# Fitting an antibody to a DUF2535 family protein

How does an antibody hold a surface that is both charged and greasy? The site on this target, a DUF2535 family protein from Bacillaceae, is mostly helical and mixes arginines and lysines with leucines and aromatic rings. A binder must accommodate the charges while covering the nonpolar patches between them. All structures and outcomes here are computed, and none is measured in an assay.

Target sequence: MLTKTIEFKSKYGRKVKISEVPVLKKDSPLYLRVNLRLHQFITKVMNHNEPKTIFSFREHLKRTTKWSEYEEIYQSEELKNNA

Starting antibody Fv: VH: EVQLQQSGPELVQPGASVKISCKTSGYTLTDDFYHWVKQSHGKSLEWIGGIGELFDFLSYKQSFKDKATLTVDKSSSTAYMELNSLTSEDSAVYYCATGFLEYWGQGTLVTVSA VL: DILLTQSPAILSVSPGERVSFSCRASQSVGNDLHWFQQRINGSPRLLIEYATTLQSGIPSRFSGSGSGTDFTLTINSVESEDIADYYCQQDDSLPLTFGSGTKLEIK

Backbone model:
Amino acid sequence: MLTKTIEFKSKYGRKVKISEVPVLKKDSPLYLRVNLRLHQFITKVMNHNEPKTIFSFREHLKRTTKWSEYEEIYQSEELKNNA
Amino acid sequence: EVQLQQSGPELVQPGASVKISCKTSGYTLTDDFYHWVKQSHGKSLEWIGGIGELFDFLSYKQSFKDKATLTVDKSSSTAYMELNSLTSEDSAVYYCATGFLEYWGQGTLVTVSA
Amino acid sequence: DILLTQSPAILSVSPGERVSFSCRASQSVGNDLHWFQQRINGSPRLLIEYATTLQSGIPSRFSGSGSGTDFTLTINSVESEDIADYYCQQDDSLPLTFGSGTKLEIK
């Protein structure tokens, strides 16, 4: 499974992490849609005033999208990585 | 608070080009990801495209691919949209907005006179 | 492109009445349906994201429901400041699309 973690400081000074961000090639059919949703999620995390410092992008997609379209990205990458 | 300030209204002749600016203040991380929206007289809202360099995003609605060019100047927190080869059908209010359409500019009226 | 059909085109109601705005998508958009208000001479204002989540600062008389293809925005007791055009918008698929809008008039 090819995912990455993004780190940044929120506007409240907390060091925060977004985990399970998929690493996609530019010709992936979901490349632009994932990048748009990542930007949206980072914006919400940046403005969030909670003590929580780790946020899952995978769980965000589950909650906010047609998960069946995104679930395949994570399942395919997990199967490849088990080889 | 995020504010998006657009350049002023444009009155232009057919065939000309215009370049609309959208300057973001109040927050820097989201100021390099912009959507542009056309609102024709009457009320239709139509997405033109979006640009975000941090997230490698550049996409246009197909009907605007040859009409609009989107750029961002990160050093000035300013997004730009250039409209070329203007016709009367391009007369509209044009909005910029942040990447999830939460914050909008005030709009720029473009009028293409005969 | 995903077509969003809003109905009716015009709603005319008295203050205090409950009103509902309909948005139908030409294909499923899951929960990726958002509602905007636009007052005369104003910019669009986000009211509800992800079909049901009320934005900070939006009065609780606004609510959203639905998923997939059929969505509803409801104002449970209309106030005079609610005179505006209302749009649904999807970001499930590119290009992003907006509905044709419903105008709310108060009488």
């Amino acid at each position: 499974m090819l995912t990455k973690t993004i780190e940044f400081k929120s506007k409240y000074g907390r060091k925060v992490k977004i985990s399970e961000v998929p690493v996609l090639k530019k010709d992936s059919p979901l490349y632009l849609r994932v990048n748009l949703r990542l930007h949206q999620f980072i914006t919400k995390v940046m403005n969030h005033n909670e003590p929580k410092t780790i946020f899952s992008f995978r769980e965000h997609l589950k909650r906010t999208t047609k998960w069946s379209e995104y679930e395949e990205i994570y399942q395919s990458e997990e199967l490849k990585n088990n080889a | 608070e995020v504010q998006l300030q657009q350049s002023g209204p444009e009155l232009v002749q057919p065939g000309a080009s215009v370049k609309i600016s959208c300057k973001t203040s109040g927050y820097t991380l989201t100021d390099d990801f912009y959507h542009w929206v056309k609102q024709s007289h009457g009320k239709s809202l139509e997405w033109i495209g979006g640009i975000g360099e941090l997230f490698d995003f550049l996409s246009y609605k197909q009907s605007f691919k040859d009409k609009a060019t989107l750029t961002v100047d990160k050093s000035s927190s300013t997004a730009y949209m250039e409209l070329n080869s203007l016709t009367s059908e391009d007369s509209a209010v044009y909005y910029c907005a942040t990447g999830f359409l939460e914050y909008w500019g005030q709009g720029t009226l473009v009028t293409v006179s005969a | 492109d995903i077509l969003l059909t809003q109905s009716p085109a015009i709603l005319s109601v008295s203050p205090g009445e409950r009103v509902s705005f309909s948005c139908r998508a030409s294909q499923s958009v899951g929960n990726d349906l958002h509602w905007f208000q636009q007052r005369i001479n104003g910019s669009p204002r986000l009211l509800i994201e992800y079909a049901t989540t009320l934005q900070s600062g939006i009065p609780s008389r606004f609510s959203g429901s639905g998923s997939g293809t059929d969505f509803t925005l409801t104002i449970n007791s209309v106030e005079s400041e609610d005179i505006a055009d209302y749009y649904c918008q999807q970001d499930d698929s590119l290009p992003l699309t907006f509905g044709s809008g419903t105008k709310l008039e108060i009488k």

H: and L: mark the binder's heavy and light chains, each numbered sequentially, and residues without a prefix belong to the target. Each trial makes replacements in the template, the best design so far, and is compared with it.

## H:F55->M + L:S28->Q + L:D92->Y

Would these replacements strengthen the binder's grip? No, they are predicted to weaken it. In CDR-H2, methionine keeps the ring's contacts with L38, H39 and I42 but loses N35. L:Q28 drops a backbone hydrogen bond to K66, and L:Y92 merely rests against R33, where aspartate paired with both R33 and K66. The binder shifts, also losing salt bridges to K26 and K44. The lost charge pairs may matter, but no replacement is isolated.

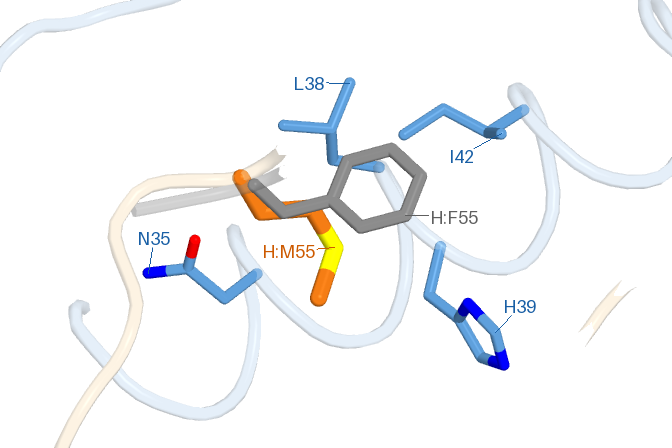
H:F55->M near N35, L38, H39 and I42, with the old binder laid onto the new pose, the old side chain gray, the new one orange and target residues blue. Each close-up shows one of several predicted models, with close polar atoms joined by dashes; the text counts only contacts that most of the models share.

## H:G52->T

Does H:G52->T make the binder stickier? No, it is predicted to be far less sticky. This CDR-H2 glycine has no lasting target contact, yet the variant cannot be placed reliably. The loop may need glycine's small size or backbone freedom.

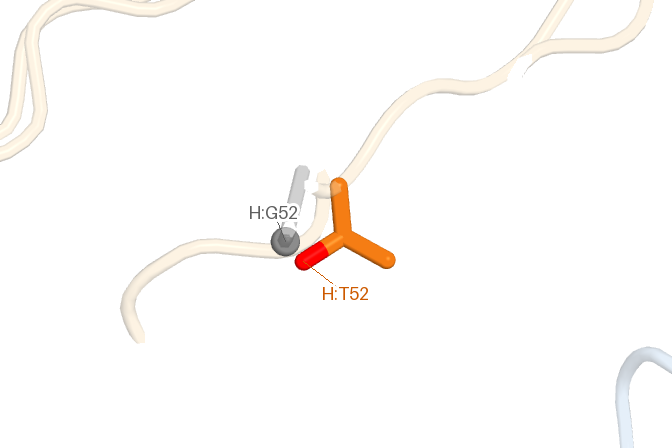
H:G52->T, with no target residue close enough to draw.

## H:D31->L + L:D32->L + L:S93->W

Is this combination harmful or helpful to the complex? Very helpful, by prediction. In CDR-H1, H:L31 reaches H39, where aspartate had no steady partner. In CDR-L1, L:L32 lies against R37 in place of a salt bridge. In CDR-L3, L:W93 covers R33 and E69, where serine only grazed R33. Nearby, L:D92 gains a hydrogen bond to Y70 and loses its pairing with K66.

Long charged side chains have nonpolar stems, and covering them may explain the gain, though the credit belongs to the whole set. This design becomes the template.

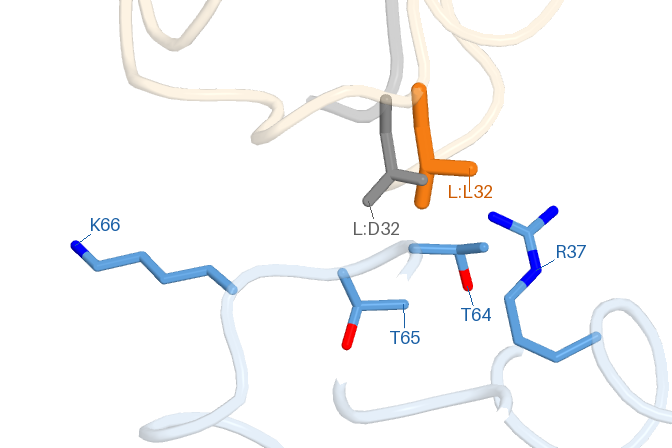
L:D32->L near R37, T64, T65 and K66.

## L:D92->G

If we make L:D92->G, do we lose affinity? Yes, predicted affinity falls sharply. This CDR-L3 aspartate forms a salt bridge with R33 and a hydrogen bond with Y70. Glycine only brushes P29, and the binder shifts. The acid's bonds seem to outweigh any repulsion from nearby E69.

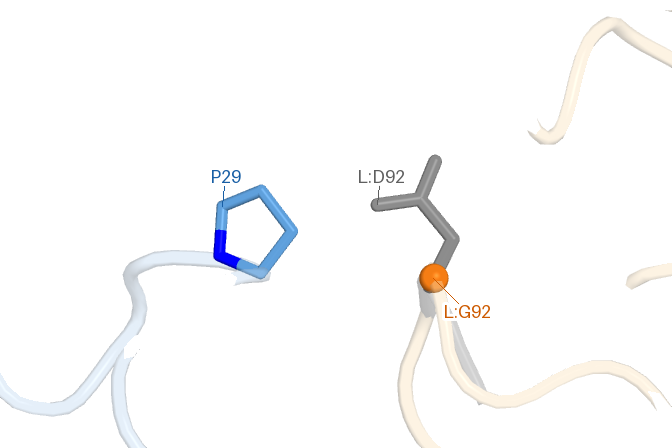
L:D92->G near P29, with the old binder laid onto the new pose.

## H:L31->F + H:F33->Y + L:D92->G

Can you tell me whether binding gets worse or better with this variant? Much worse, the prediction says. In the template, H:L31 touches H39 and H:F33 touches L36 and H39, but the variant has no dependable placement. Removing L:D92 is already costly alone, so we learn little about the CDR-H1 replacements.

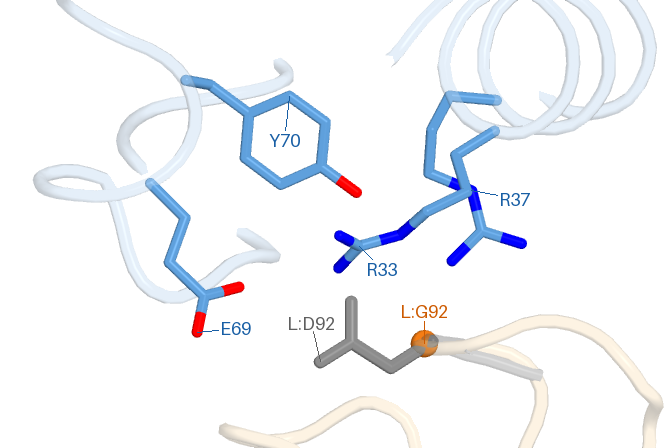
L:D92->G near R33, R37, E69 and Y70, with the variant laid onto the template's pose.

## H:F57->Q

Would H:F57->Q strengthen the grip? No, the modelled grip is far weaker. The CDR-H2 ring sits on L32 and L36, whereas glutamine turns to N35 and hydrogen-bonds to H39. Neighboring H:F55 and H:D56 lose hydrogen bonds to N35 and Y31. A polar amide is probably a poor cover for leucines.

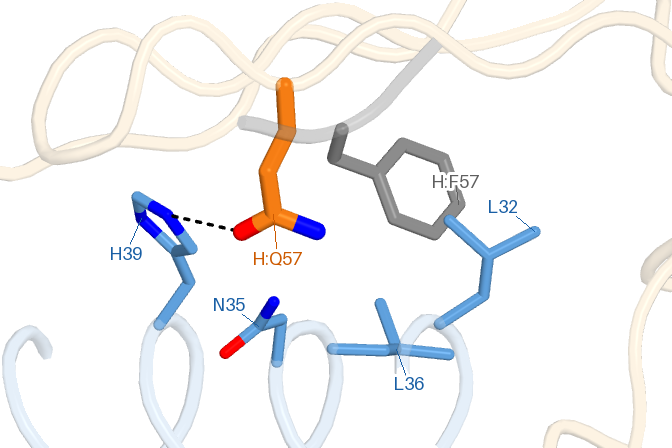
H:F57->Q near L32, N35, L36 and H39.

## H:F33->L + H:F57->W + L:D91->T

Do these replacements make the binder stickier? No, it is computed to be much less sticky. They alter both rings on L36 and remove the CDR-L3 acid that bonds to R37 and Q40. No trustworthy arrangement emerges, and any of them could be responsible.

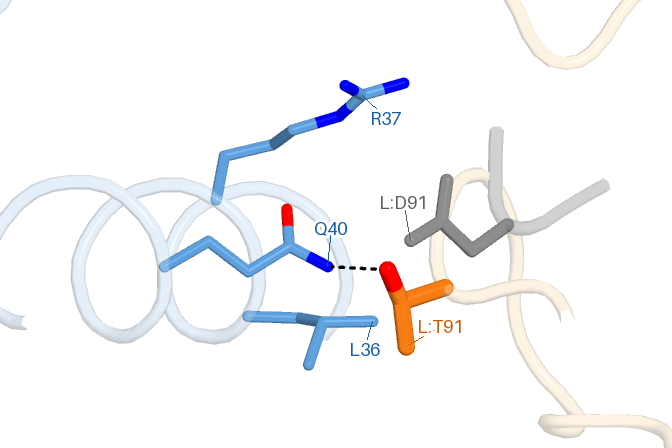
L:D91->T near L36, R37 and Q40.

## L:N31->G

Is L:N31->G harmful or helpful? Helpful, according to the prediction. The CDR-L1 asparagine only skims R63 and T64, while glycine forms a backbone-to-backbone hydrogen bond with T64. That bond plausibly explains the gain, and this design becomes the template.

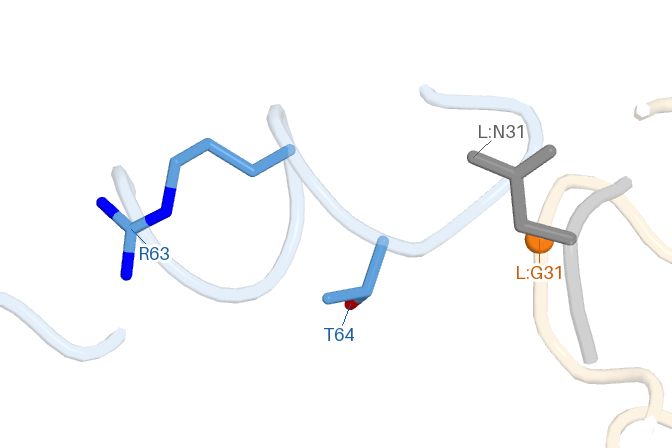
L:N31->G near R63 and T64.

## L:D91->K

If we make L:D91->K, do we lose affinity? Yes, the predicted loss is large. Aspartate pairs with R37 and hydrogen-bonds to Q40, but the lysine variant finds no convincing fit. Lysine probably both removes an attraction and brings positive charge up against R37.

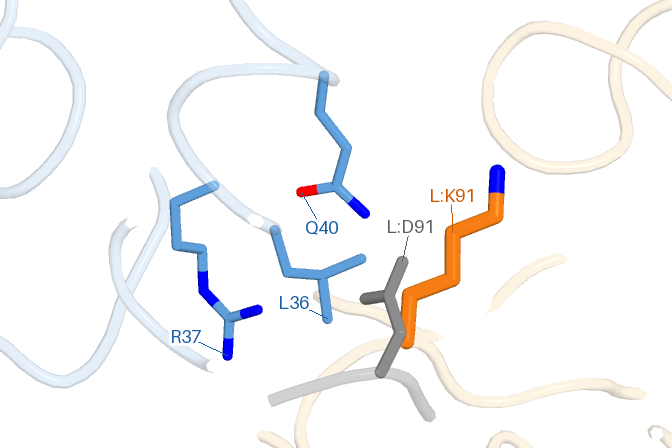
L:D91->K near L36, R37 and Q40.

## H:L29->F + L:L32->E + L:W93->N

Does binding get worse or better with this variant? Worse, in the model. H:F29 reaches F8 and M46, where leucine had no steady contact, and L:E32 restores a salt bridge to R37. However, L:N93 touches R33 without covering E69, and the hydrogen bonds from L:G31 to T64 and L:D92 to Y70 disappear. An added salt bridge does not guarantee a better design.

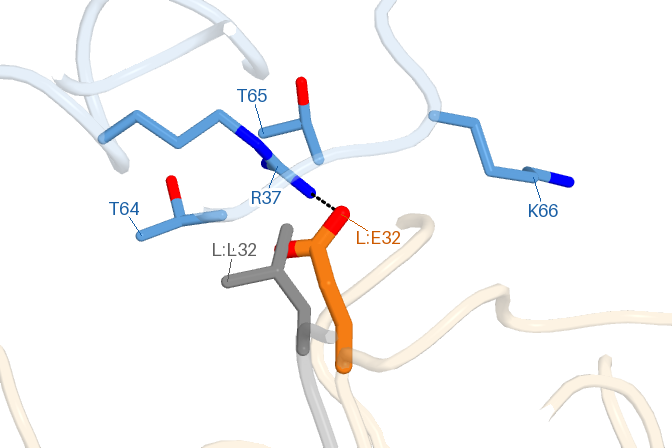
L:L32->E near R37, T64, T65 and K66.

## H:F57->M + L:S28->I + L:G31->L

Would these replacements strengthen the grip? No, a weaker grip is expected. L:I28 settles against K66, which serine only brushed, and L:L31 keeps the backbone bond to T64, so that bond does not require glycine. H:M57 retains L32 but trades L36 for N35. As with glutamine there, the neighbors' hydrogen bonds to N35 and Y31 vanish, hinting that the ring helps position CDR-H2.

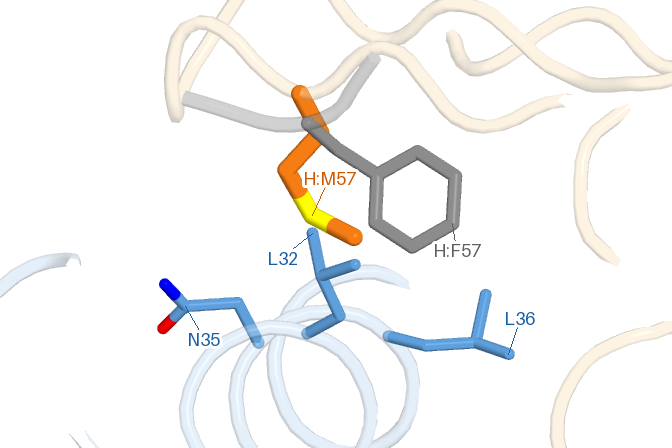
H:F57->M near L32, N35 and L36.

## L:D92->W

Does L:D92->W make the binder stickier? No, it is predicted to be far less sticky. Tryptophan gives up the bonds to R33 and Y70 and meets P29, L30 and E69, with the binder in a different orientation. Bulk apparently cannot substitute for this charge.

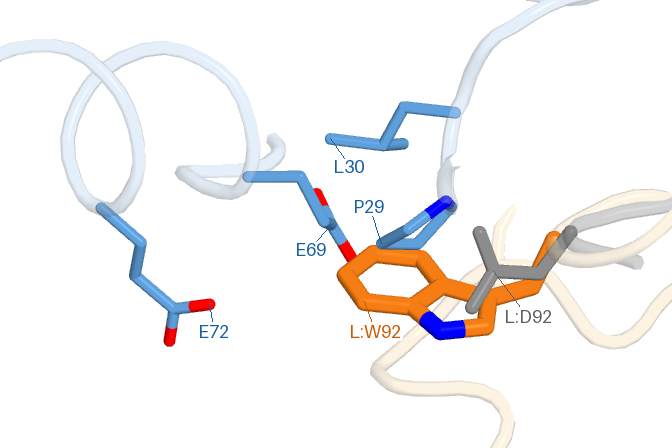
L:D92->W near P29, L30, E69 and E72, with the old binder laid onto the new pose.

## H:Y27->S + H:F33->Y + L:S28->H

Is this combination harmful or helpful? Harmful, as computed. Neither residue at H:27 holds the target steadily, H:Y33 keeps the contacts with L36 and H39, and L:H28 leans on K66. Elsewhere, H:D56 loses Y31 and H:G99 loses its backbone bond to Q40. The contacts at the replaced positions do not explain the decline.

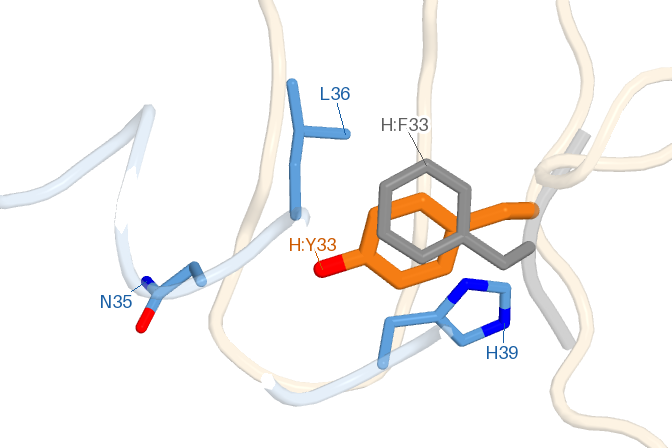
H:F33->Y near N35, L36 and H39.

## H:E102->Y + L:G31->L + L:L96->F

If we make these replacements, do we lose affinity? Yes, predicted affinity drops steeply. H:Y102 in CDR-H3 loses a faint contact with T43, L:L31 again keeps the T64 bond, and L:F96 presses on L36, which leucine only grazed. The binder shifts, and H:F55 loses N35, H39 and I42. Added bulk may be displacing established contacts.

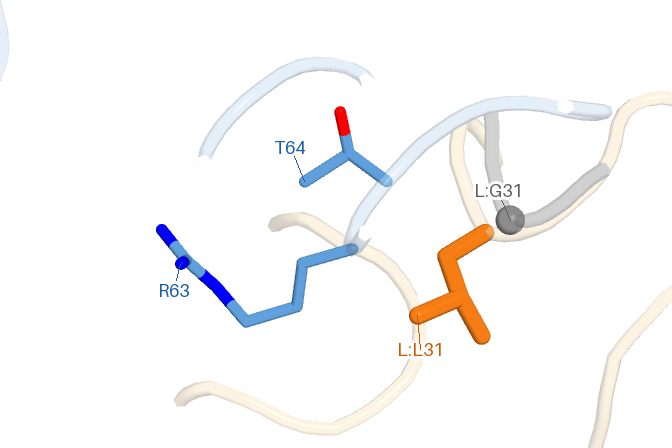
L:G31->L near R63 and T64.

## L:L94->D

Can you tell me whether binding gets worse or better with L:L94->D? Far worse, by prediction. This CDR-L3 leucine lies against L32 and R33, and the aspartate variant cannot be positioned with confidence. Despite the nearby arginine, the position seems to need nonpolar surface.

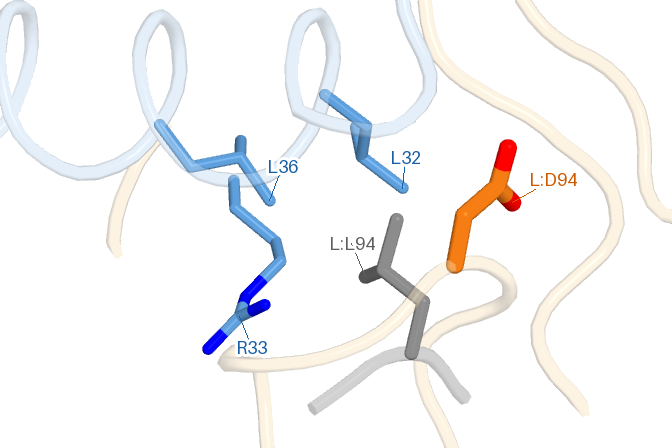
L:L94->D near L32, R33 and L36.

## H:D56->R + L:G31->A + L:Y50->L

Would these replacements strengthen the grip? No, they are predicted to weaken it greatly. H:R56 loses the aspartate's salt bridge to K26 and hydrogen bond to Y31. L:A31 touches K66 but lacks the T64 bond, and L:L50 in CDR-L2 gives up tyrosine's contact with T64. Reversing the charge near K26 is a likely contributor, but it is not tested alone.

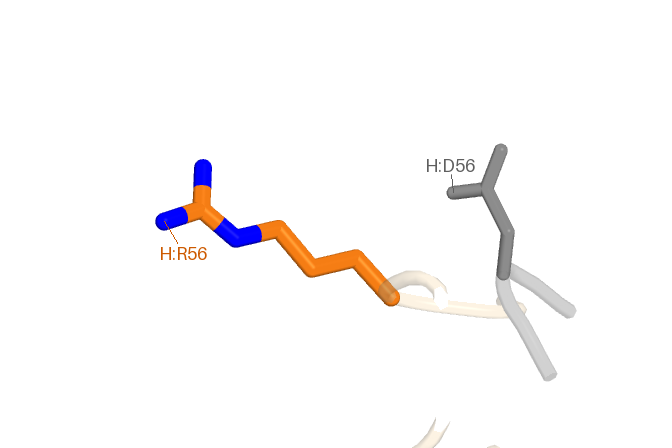
H:D56->R, with the old binder laid onto the new pose and no target residue close enough to draw.

## H:L58->F

Does H:L58->F make the binder stickier? No, it is predicted to be about equally sticky. Both side chains at this CDR-H2 position only graze L32, so the ring seems to add little. The template stays.

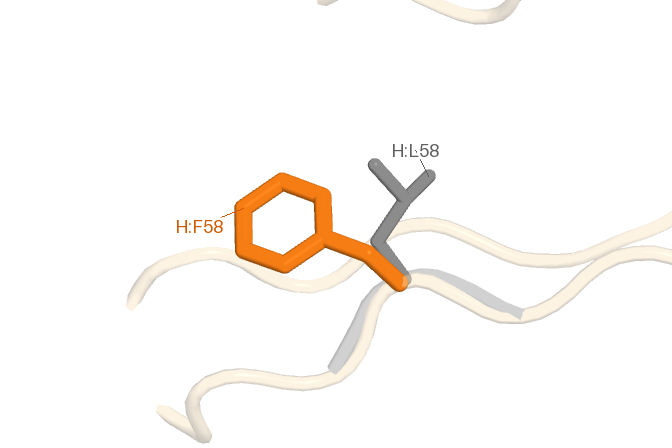
H:L58->F, with no target residue close enough to draw.

## H:L58->G

Is H:L58->G harmful or helpful? Very harmful, in the prediction. Leucine scarcely meets L32, yet the glycine variant has no reliable placement. Since phenylalanine is tolerated, a substantial side chain may be needed to support the loop itself.

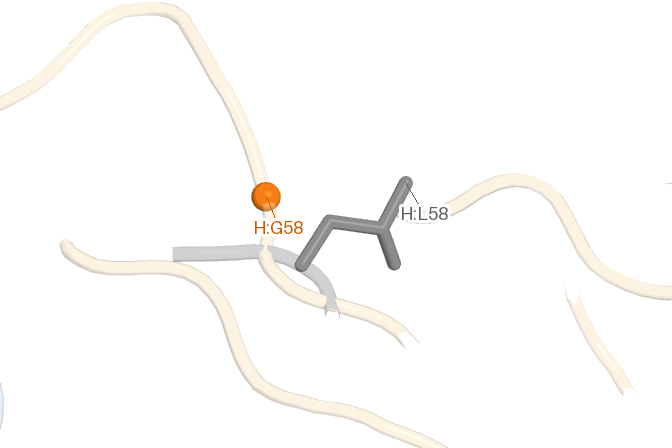
H:L58->G, with no target residue close enough to draw.

## What this target wants

The best design carries H:D31->L + L:N31->G + L:D32->L + L:S93->W. It is predicted to bind far better than the start, with a confidently modelled interface.

Final sequence: VH: EVQLQQSGPELVQPGASVKISCKTSGYTLTLDFYHWVKQSHGKSLEWIGGIGELFDFLSYKQSFKDKATLTVDKSSSTAYMELNSLTSEDSAVYYCATGFLEYWGQGTLVTVSA VL: DILLTQSPAILSVSPGERVSFSCRASQSVGGLLHWFQQRINGSPRLLIEYATTLQSGIPSRFSGSGSGTDFTLTINSVESEDIADYYCQQDDWLPLTFGSGTKLEIK

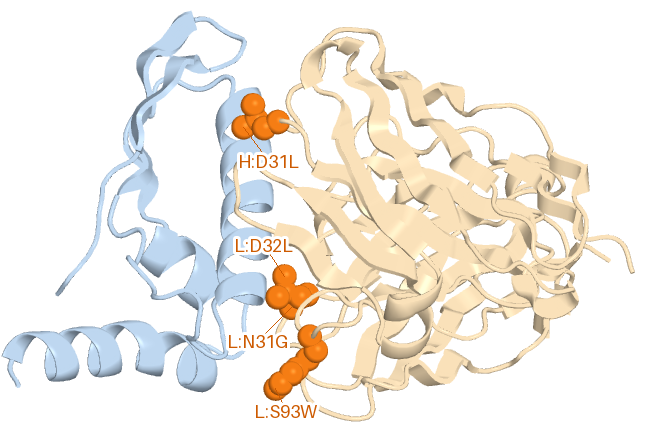
The whole final complex, with the target pale blue, the binder pale orange and side chains that differ from the start shown as orange spheres.

The predictions favor acids in specific places: L:D91 against R37 and Q40, and L:D92 against R33 and Y70. H:D56 and L:E49 also pair with K26 and K44, though neither is tested alone.

They favor nonpolar cover along the helical face, with H:F57 and L:L94 on L32, H:F33 and H:F57 on L36, and H:F55 on L38, H39 and I42. H:L31, finally resting on I42, helps as a set with L:L32 on R37 and L:W93 on R33 and E69. Glycine at L:31 is favored, with its backbone bonded to T64.

The predictions argue against removing the CDR-L3 acids, putting polar side chains at H:57 or L:94, enlarging H:G52, or stripping H:58 to glycine. Even residues that hardly meet the target may hold the binding loops in shape.